Fitting a minibinder to a DUF4314 protein from Selenomonas

The site on this DUF4314 domain-containing protein from Selenomonas poses a mixed chemical problem: aromatic and aliphatic side chains lie among acidic ones. A binder must cover the oily groups without stranding the charged ones away from water or a partner.

Target sequence: MKFLSREHIKILRKKYLAGTVVELISMEDTQAPPAGTLGMVWGVDGAGSILVCWRNGFFLSLIPEVDEFRIMKSVNKKSSHQQ

Starting binder: SEEEERRERLAMLIRRIVKRYVFQILRLVYPDPEEAKRQFLKIANKSPALAVQGAKKNVAERYGEISEEAKKRIEELLKEMEEEIEEVKKKESQ

Folding the sequences together gives this model.
Amino acid sequence: MKFLSREHIKILRKKYLAGTVVELISMEDTQAPPAGTLGMVWGVDGAGSILVCWRNGFFLSLIPEVDEFRIMKSVNKKSSHQQ
Amino acid sequence: SEEEERRERLAMLIRRIVKRYVFQILRLVYPDPEEAKRQFLKIANKSPALAVQGAKKNVAERYGEISEEAKKRIEELLKEMEEEIEEVKKKESQ
């Protein structure tokens, strides 16, 4: 089950940069938006939750090892780090 | 262990619940969505207790600027948050 080390959080932060677009596939939460909803990643918190603002303006974080979702559009990490 | 995994899942769910309500509260405190986002991100990485404290501080600091309808909704949101957290805790203690 999920437990996140600092190394795992670093990996998540590199994978889910602010501006990343994700699509929800499924989530067990009464407040979940419909499957297929797109959202923008605002960051990854210190506990490994992916902070997402969904296109209808609602905020609902993703828990990577529990929720099902996919990246639709990534941010180019190498360009942002070189400068 | 299964017990530790349940405890960790509970902590993750509480963090998700708290952030959902904290953002809703900040949207009522700051009508400008970009300002609500900025204020939310200042407290989003904090523990659940500190994030709730941060939201309440924002409400207190801007109390006179918040409409009576929004104040009522903020009170409802805080109550709903605590009820949802208690329900999740009860499921874990069973």
């Amino acid at each position: 089950m999920k437990f996140l080390s600092r190394e795992h959080i670093k990996i998540l932060r590199k994978k889910y940069l602010a501006g990343t677009v994700v699509e929800l596939i499924s989530m067990e939460d009464t407040q979940a938006p419909p499957a297929g909803t797109l959202g923008m990643v605002w960051g990854v918190d210190g506990a490994g939750s992916i902070l997402v603002c969904w296109r209808n303006g609602f905020f609902l974080s993703l828990i990577p090892e529990v929720d099902e979702f996919r990246i639709m559009k990534s941010v180019n990490k190498k360009s942002s780090h070189q400068q | 262990s299964e017990e530790e995994e349940r405890r960790e899942r509970l902590a993750m769910l509480i963090r998700r619940i708290v952030k959902r309500y904290v953002f809703q509260i900040l949207r009522l405190v700051y009508p400008d969505p970009e300002e609500a986002k900025r204020q939310f991100l200042k407290i989003a990485n904090k523990s659940p207790a500190l994030a709730v404290q941060g939201a309440k501080k924002n409400v207190a600091e801007r109390y006179g600027e918040i409409s009576e309808e929004a104040k009522k909704r903020i009170e409802e949101l805080l109550k709903e948050m605590e009820e949802e957290i208690e329900e999740v805790k009860k499921k874990e203690s069973q």

The binder is a helical protein of 94 residues that meets the target mainly through helix 1, with help from helix 2 and the loop after it. Each variant is built on the current lead, initially the starting binder, and compared with it. All structures and binding changes here are computed, not measured.

1. The variant combining Arg16 to Glu with Ala44 to Trp should bind far less tightly than the current lead. Arg16, in helix 1, forms salt bridges with the target's Asp29 and Asp67, while Ala44, in the loop, only grazes the target. The variant finds no convincing placement. An acid facing two acids is a likely cause, though the bulky tryptophan may contribute.

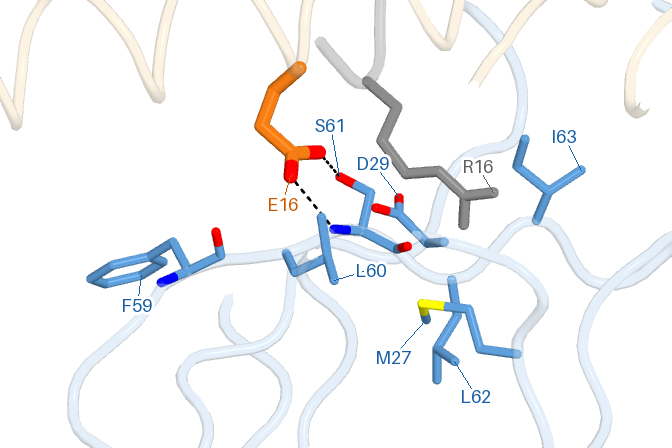
Arg16 to Glu near target Met27, Asp29, Leu60, Ser61 and Ile63, with the old side chain gray, the new one orange and target residues blue. Throughout, dashed lines are the polar contacts of just the one model drawn; the text counts only contacts that most of the models share.

2. Were the binder to take on Phe23 to Leu, the predicted result would be a large loss of binding. Phe23, in helix 1, rests against the target's Trp42 and Phe59, and with leucine no reliable complex emerges. These aromatic residues seem to need a broad, flat partner here.

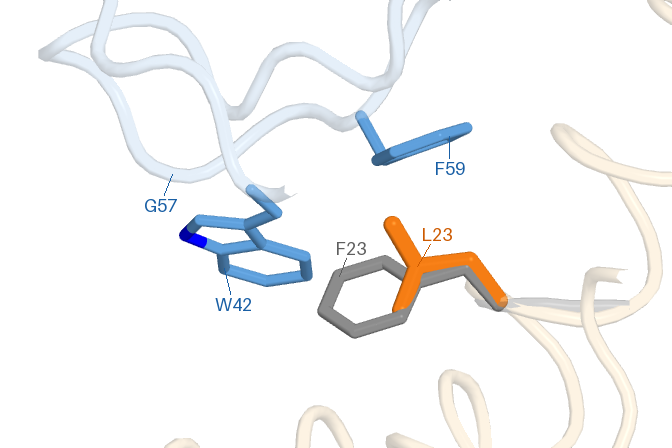
Phe23 to Leu, overlaid on the earlier design's pose, with target Trp42, Gly57 and Phe59.

3. Here's what Lys37 to Val does in helix 2: it raises predicted affinity sharply. Lysine lies against the target's Trp42, whereas valine touches both Trp42 and Phe59, plausibly suiting this oily patch better. The interface also readjusts: the binder's Arg15 pairs with target Asp45, Gln24 hydrogen-bonds to target Gln31, and Phe23 trades Trp42 for Phe58. This variant becomes the current lead.

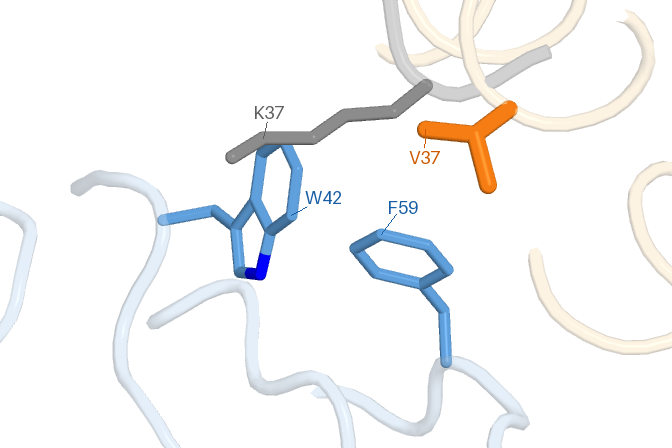
Lys37 to Val beside target Trp42 and Phe59.

4. With Arg15 to Met and Lys91 to Met, computed binding comes out much weaker than for the current lead. Arg15 in helix 1 gives up its salt bridge to the target's Asp45, and Lys91 in helix 4 its bridge to Glu28. Met15 touches the target's Met1 instead, and the binder shifts position. Losing the charge pairs probably hurts, but their shares cannot be separated.

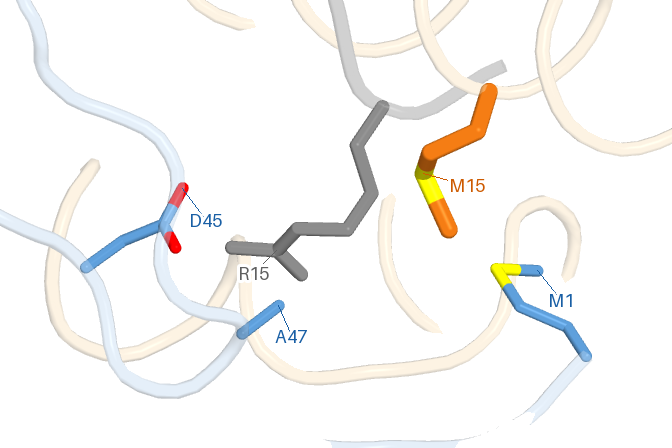
Arg15 to Met with target Met1, Asp45 and Ala47.

5. Met12 to Phe and Asn45 to Tyr modify the binder together, and its predicted affinity falls steeply. In helix 1, Phe12 keeps methionine's contacts with the target's Phe3 and Ile63 and adds Ala47, Gly48 and Ser49. In the loop, Tyr45 reaches the target's Trp42 backbone and Leu51, where asparagine only brushed Asp45. The added contacts do not explain the decline, and either replacement could be responsible.

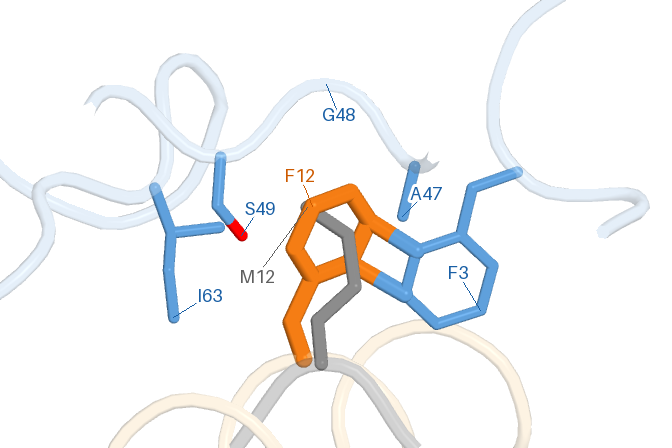
Met12 to Phe among target Phe3, Ala47, Gly48, Ser49 and Ile63.

6. The Asn45 to Ile variant should bind much less tightly than the current lead. Asparagine's glancing contact with the target's Asp45 disappears, which seems too little to explain the drop. Asparagine can adopt backbone shapes that branched isoleucine resists, so it may be shaping the binder's loop. That could also apply to the preceding tyrosine.

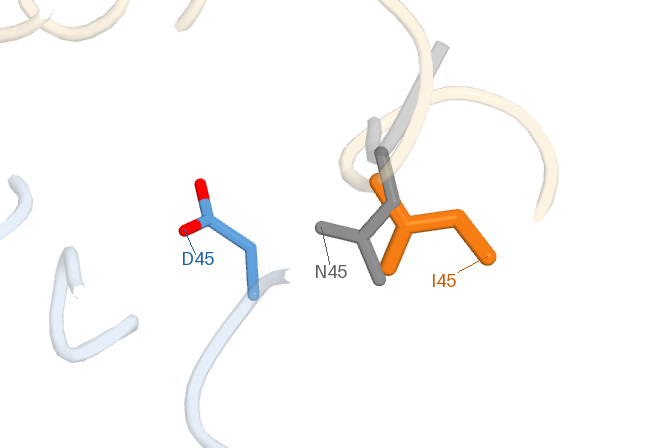
Asn45 to Ile opposite target Asp45.

7. Were the binder to take on Glu8 to Arg and Arg27 to Glu, both in helix 1, the expected result would be a loss of binding. Position 8 exchanges contact with the target's Phe3 for a salt bridge to Glu65, and position 27 stays at the fringe, near Gly57. The binder's Phe23 and Gln24 also leave the target's Phe58. The new charge pair evidently does not offset the combined cost.

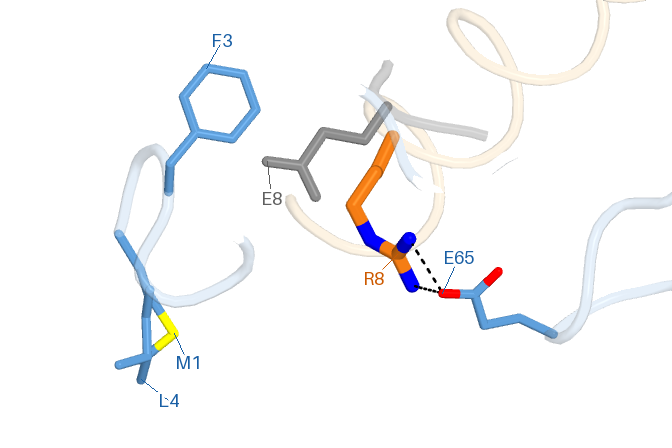
Glu8 to Arg with target Met1, Phe3, Leu4 and Glu65.

8. Here's what Arg20 to Glu does to this binder: it greatly lowers predicted affinity. Arg20, in helix 1, pairs with the target's Asp29, hydrogen-bonds to Thr30 and lies against Gln31 and Leu60. With glutamate the binder has no dependable docking position, probably because attraction to Asp29 turns into repulsion.

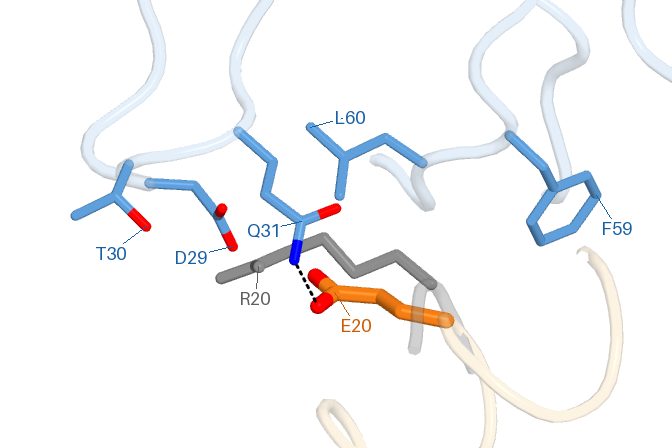
Arg20 to Glu near target Asp29, Thr30, Gln31 and Leu60.

9. With Gln24 to His, modelled binding comes out far weaker than for the current lead. Glutamine, in helix 1, hydrogen-bonds to the target's Gln31 and leans on Phe58, whereas histidine holds no lasting contact. Its stiffer ring may be unable to reproduce the amide's geometry.

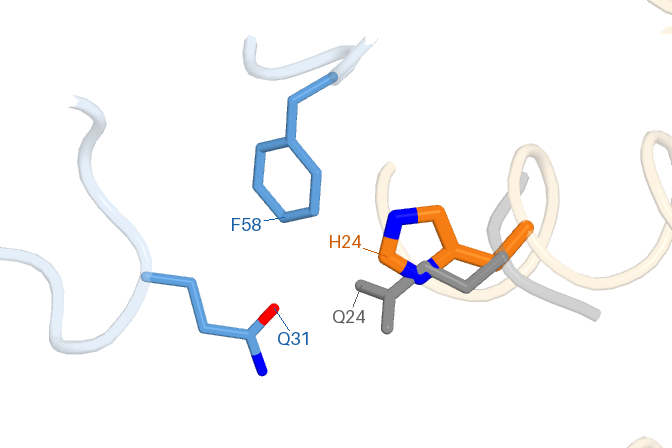
Gln24 to His with target Gln31 and Phe58.

10. Leu13 to Val modifies helix 1, and predicted affinity holds about steady. Both side chains merely skim the target's Ile63, so shortening this one apparently costs little. The current lead keeps leucine.

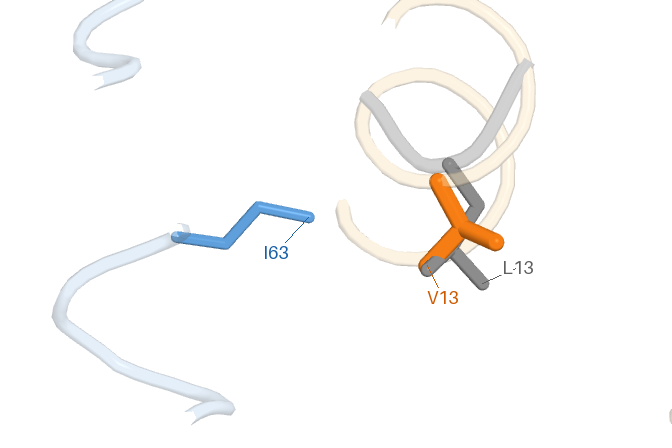
Leu13 to Val near target Ile63.

11. The Glu8 to Val variant should bind more tightly than the current lead. Glutamate touches only the target's Phe3, but valine nestles against Met1, Lys2 and Phe3, and the binder's Glu5 also reaches Met1. A small nonpolar group seems to suit the target's largely hydrophobic N-terminus better than a charged one. This variant is the new current lead.

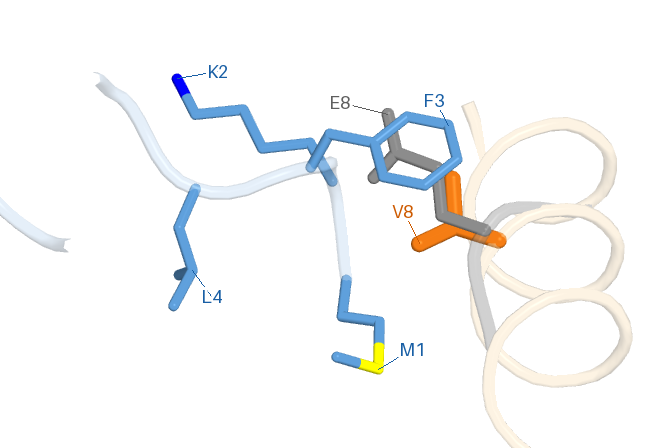
Glu8 to Val against target Met1, Lys2, Phe3 and Leu4.

12. Were the new current lead to take on Arg20 to Glu, the predicted result would be a large loss of binding. This time the complex can be modelled. Glutamate keeps arginine's packing on the target's Gln31 and Leu60, but loses the hydrogen bond to Gln31 and sits close to Asp29, like charge against like. That supports repulsion as the explanation in variant 8.

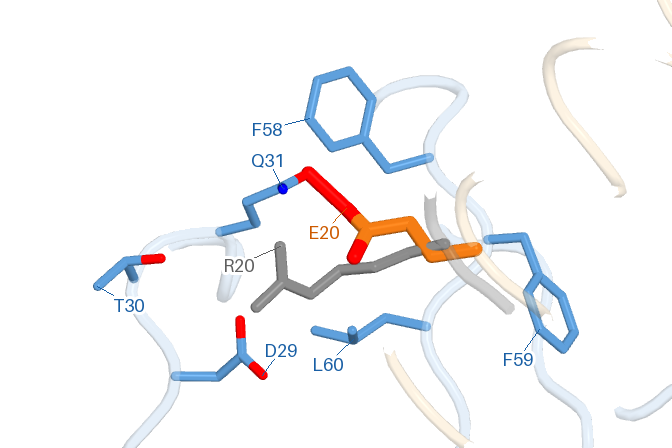
Arg20 to Glu with target Asp29, Gln31, Phe58 and Leu60.

13. Here's what Met12 to Tyr and Val37 to Lys do together: they raise predicted affinity. Tyr12 retains methionine's contacts with the target's Ala47 and Ile63, exchanges Ser49 for Met1 and Phe3, and hydrogen-bonds to the backbone of Leu4 and Ala47. The restored Lys37 touches Trp42 but not Phe59. The binder's Phe23 and Phe40 return to Trp42, while Arg20 loses its bridge to Asp29. Tyrosine's hydroxyl, which phenylalanine lacks, is an attractive explanation, but neither replacement is tested alone on this background. Both enter the current lead.

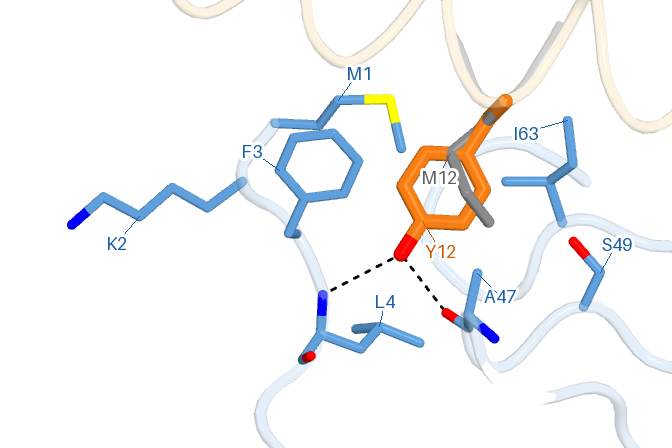
Met12 to Tyr among target Met1, Phe3, Leu4, Ala47, Ser49 and Ile63.

14. With Arg16 to Leu, computed binding comes out far weaker than for the current lead. Arginine bridges the target's Asp29 and Asp67, hydrogen-bonds to the Ser61 backbone, and packs against Met27, Leu60 and Ile63. Leucine could offer only packing, and no credible pose results. Losing the arginine appears costly even when no negative charge is introduced.

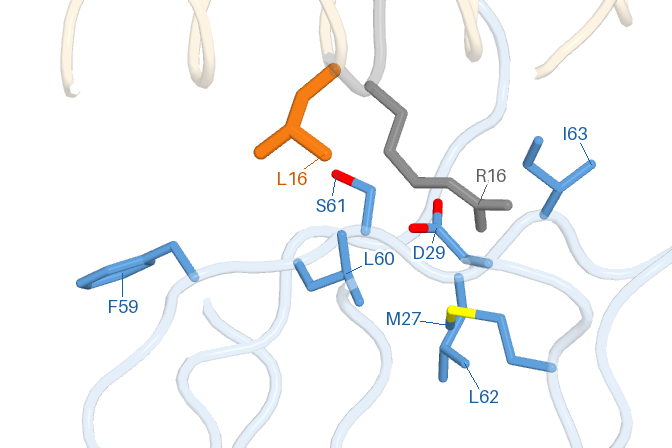
Arg16 to Leu with target Met27, Asp29, Leu60, Ser61 and Ile63.

15. Phe40 to Leu modifies helix 2, and predicted affinity is essentially unchanged. Leucine keeps the contacts with the target's Trp42 and Phe59, although the binder's neighboring Leu41 slips off Trp42. Unlike position 23, this one seems content with an aliphatic group. The current lead keeps phenylalanine.

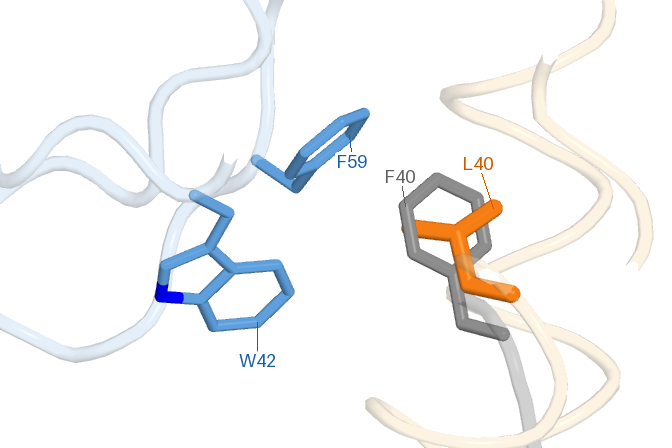
Phe40 to Leu beside target Trp42 and Phe59.

16. The Arg16 to Thr variant should bind far less tightly than the current lead. Threonine is polar, but short and uncharged, so it is ill equipped to take over the bridges to the target's Asp29 and Asp67. As with leucine, no trustworthy complex emerges, suggesting that this position needs arginine's reach and charge.

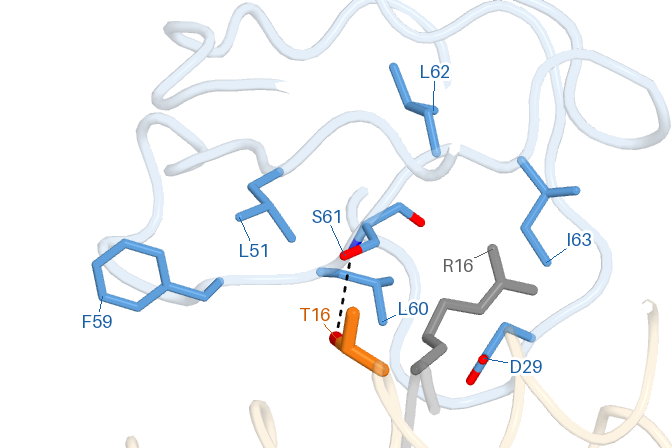
Arg16 to Thr near target Asp29, Leu60, Ser61 and Ile63.

The best design overall is variant 13, predicted to bind far better than the starting binder, with a confidently modelled interface. It differs from the start only by Glu8 to Val and Met12 to Tyr, since position 37 has returned to lysine.

Final binder: SEEEERRVRLAYLIRRIVKRYVFQILRLVYPDPEEAKRQFLKIANKSPALAVQGAKKNVAERYGEISEEAKKRIEELLKEMEEEIEEVKKKESQ

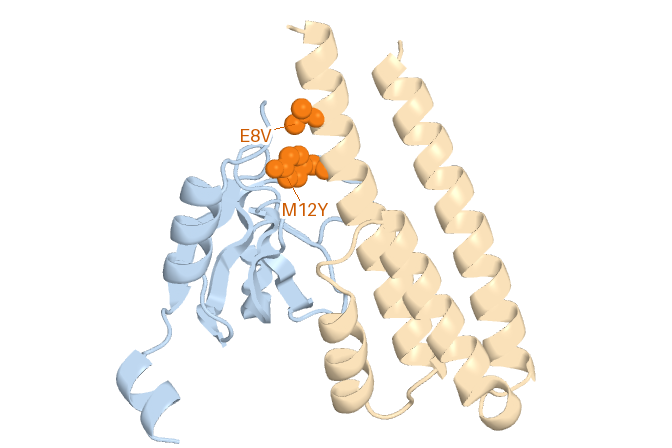
The final complex, with the target pale blue, the binder pale orange and the side chains that differ from the start as orange spheres.

The predictions favor a binder whose first helix matches each patch of the target in turn. At the target's N-terminus, they favor a small nonpolar residue at position 8, and the best design sets Tyr12 beside it to combine packing with backbone hydrogen bonds. In the acidic middle, they favor Arg16 against the target's Asp29 and Asp67, with Arg15 and Lys19 meeting Asp45. Over the target's Trp42 and Phe59, they favor an aromatic ring at position 23, backed by phenylalanine or leucine at 40. Position 37 depends on context: valine helps the starting binder, yet the best design carries lysine.

The changes to avoid, by these predictions, are replacing the binder's Arg16, placing an acid at 20, shrinking Phe23 to leucine, putting histidine at 24, and exchanging the loop's Asn45 for isoleucine or perhaps other bulky residues.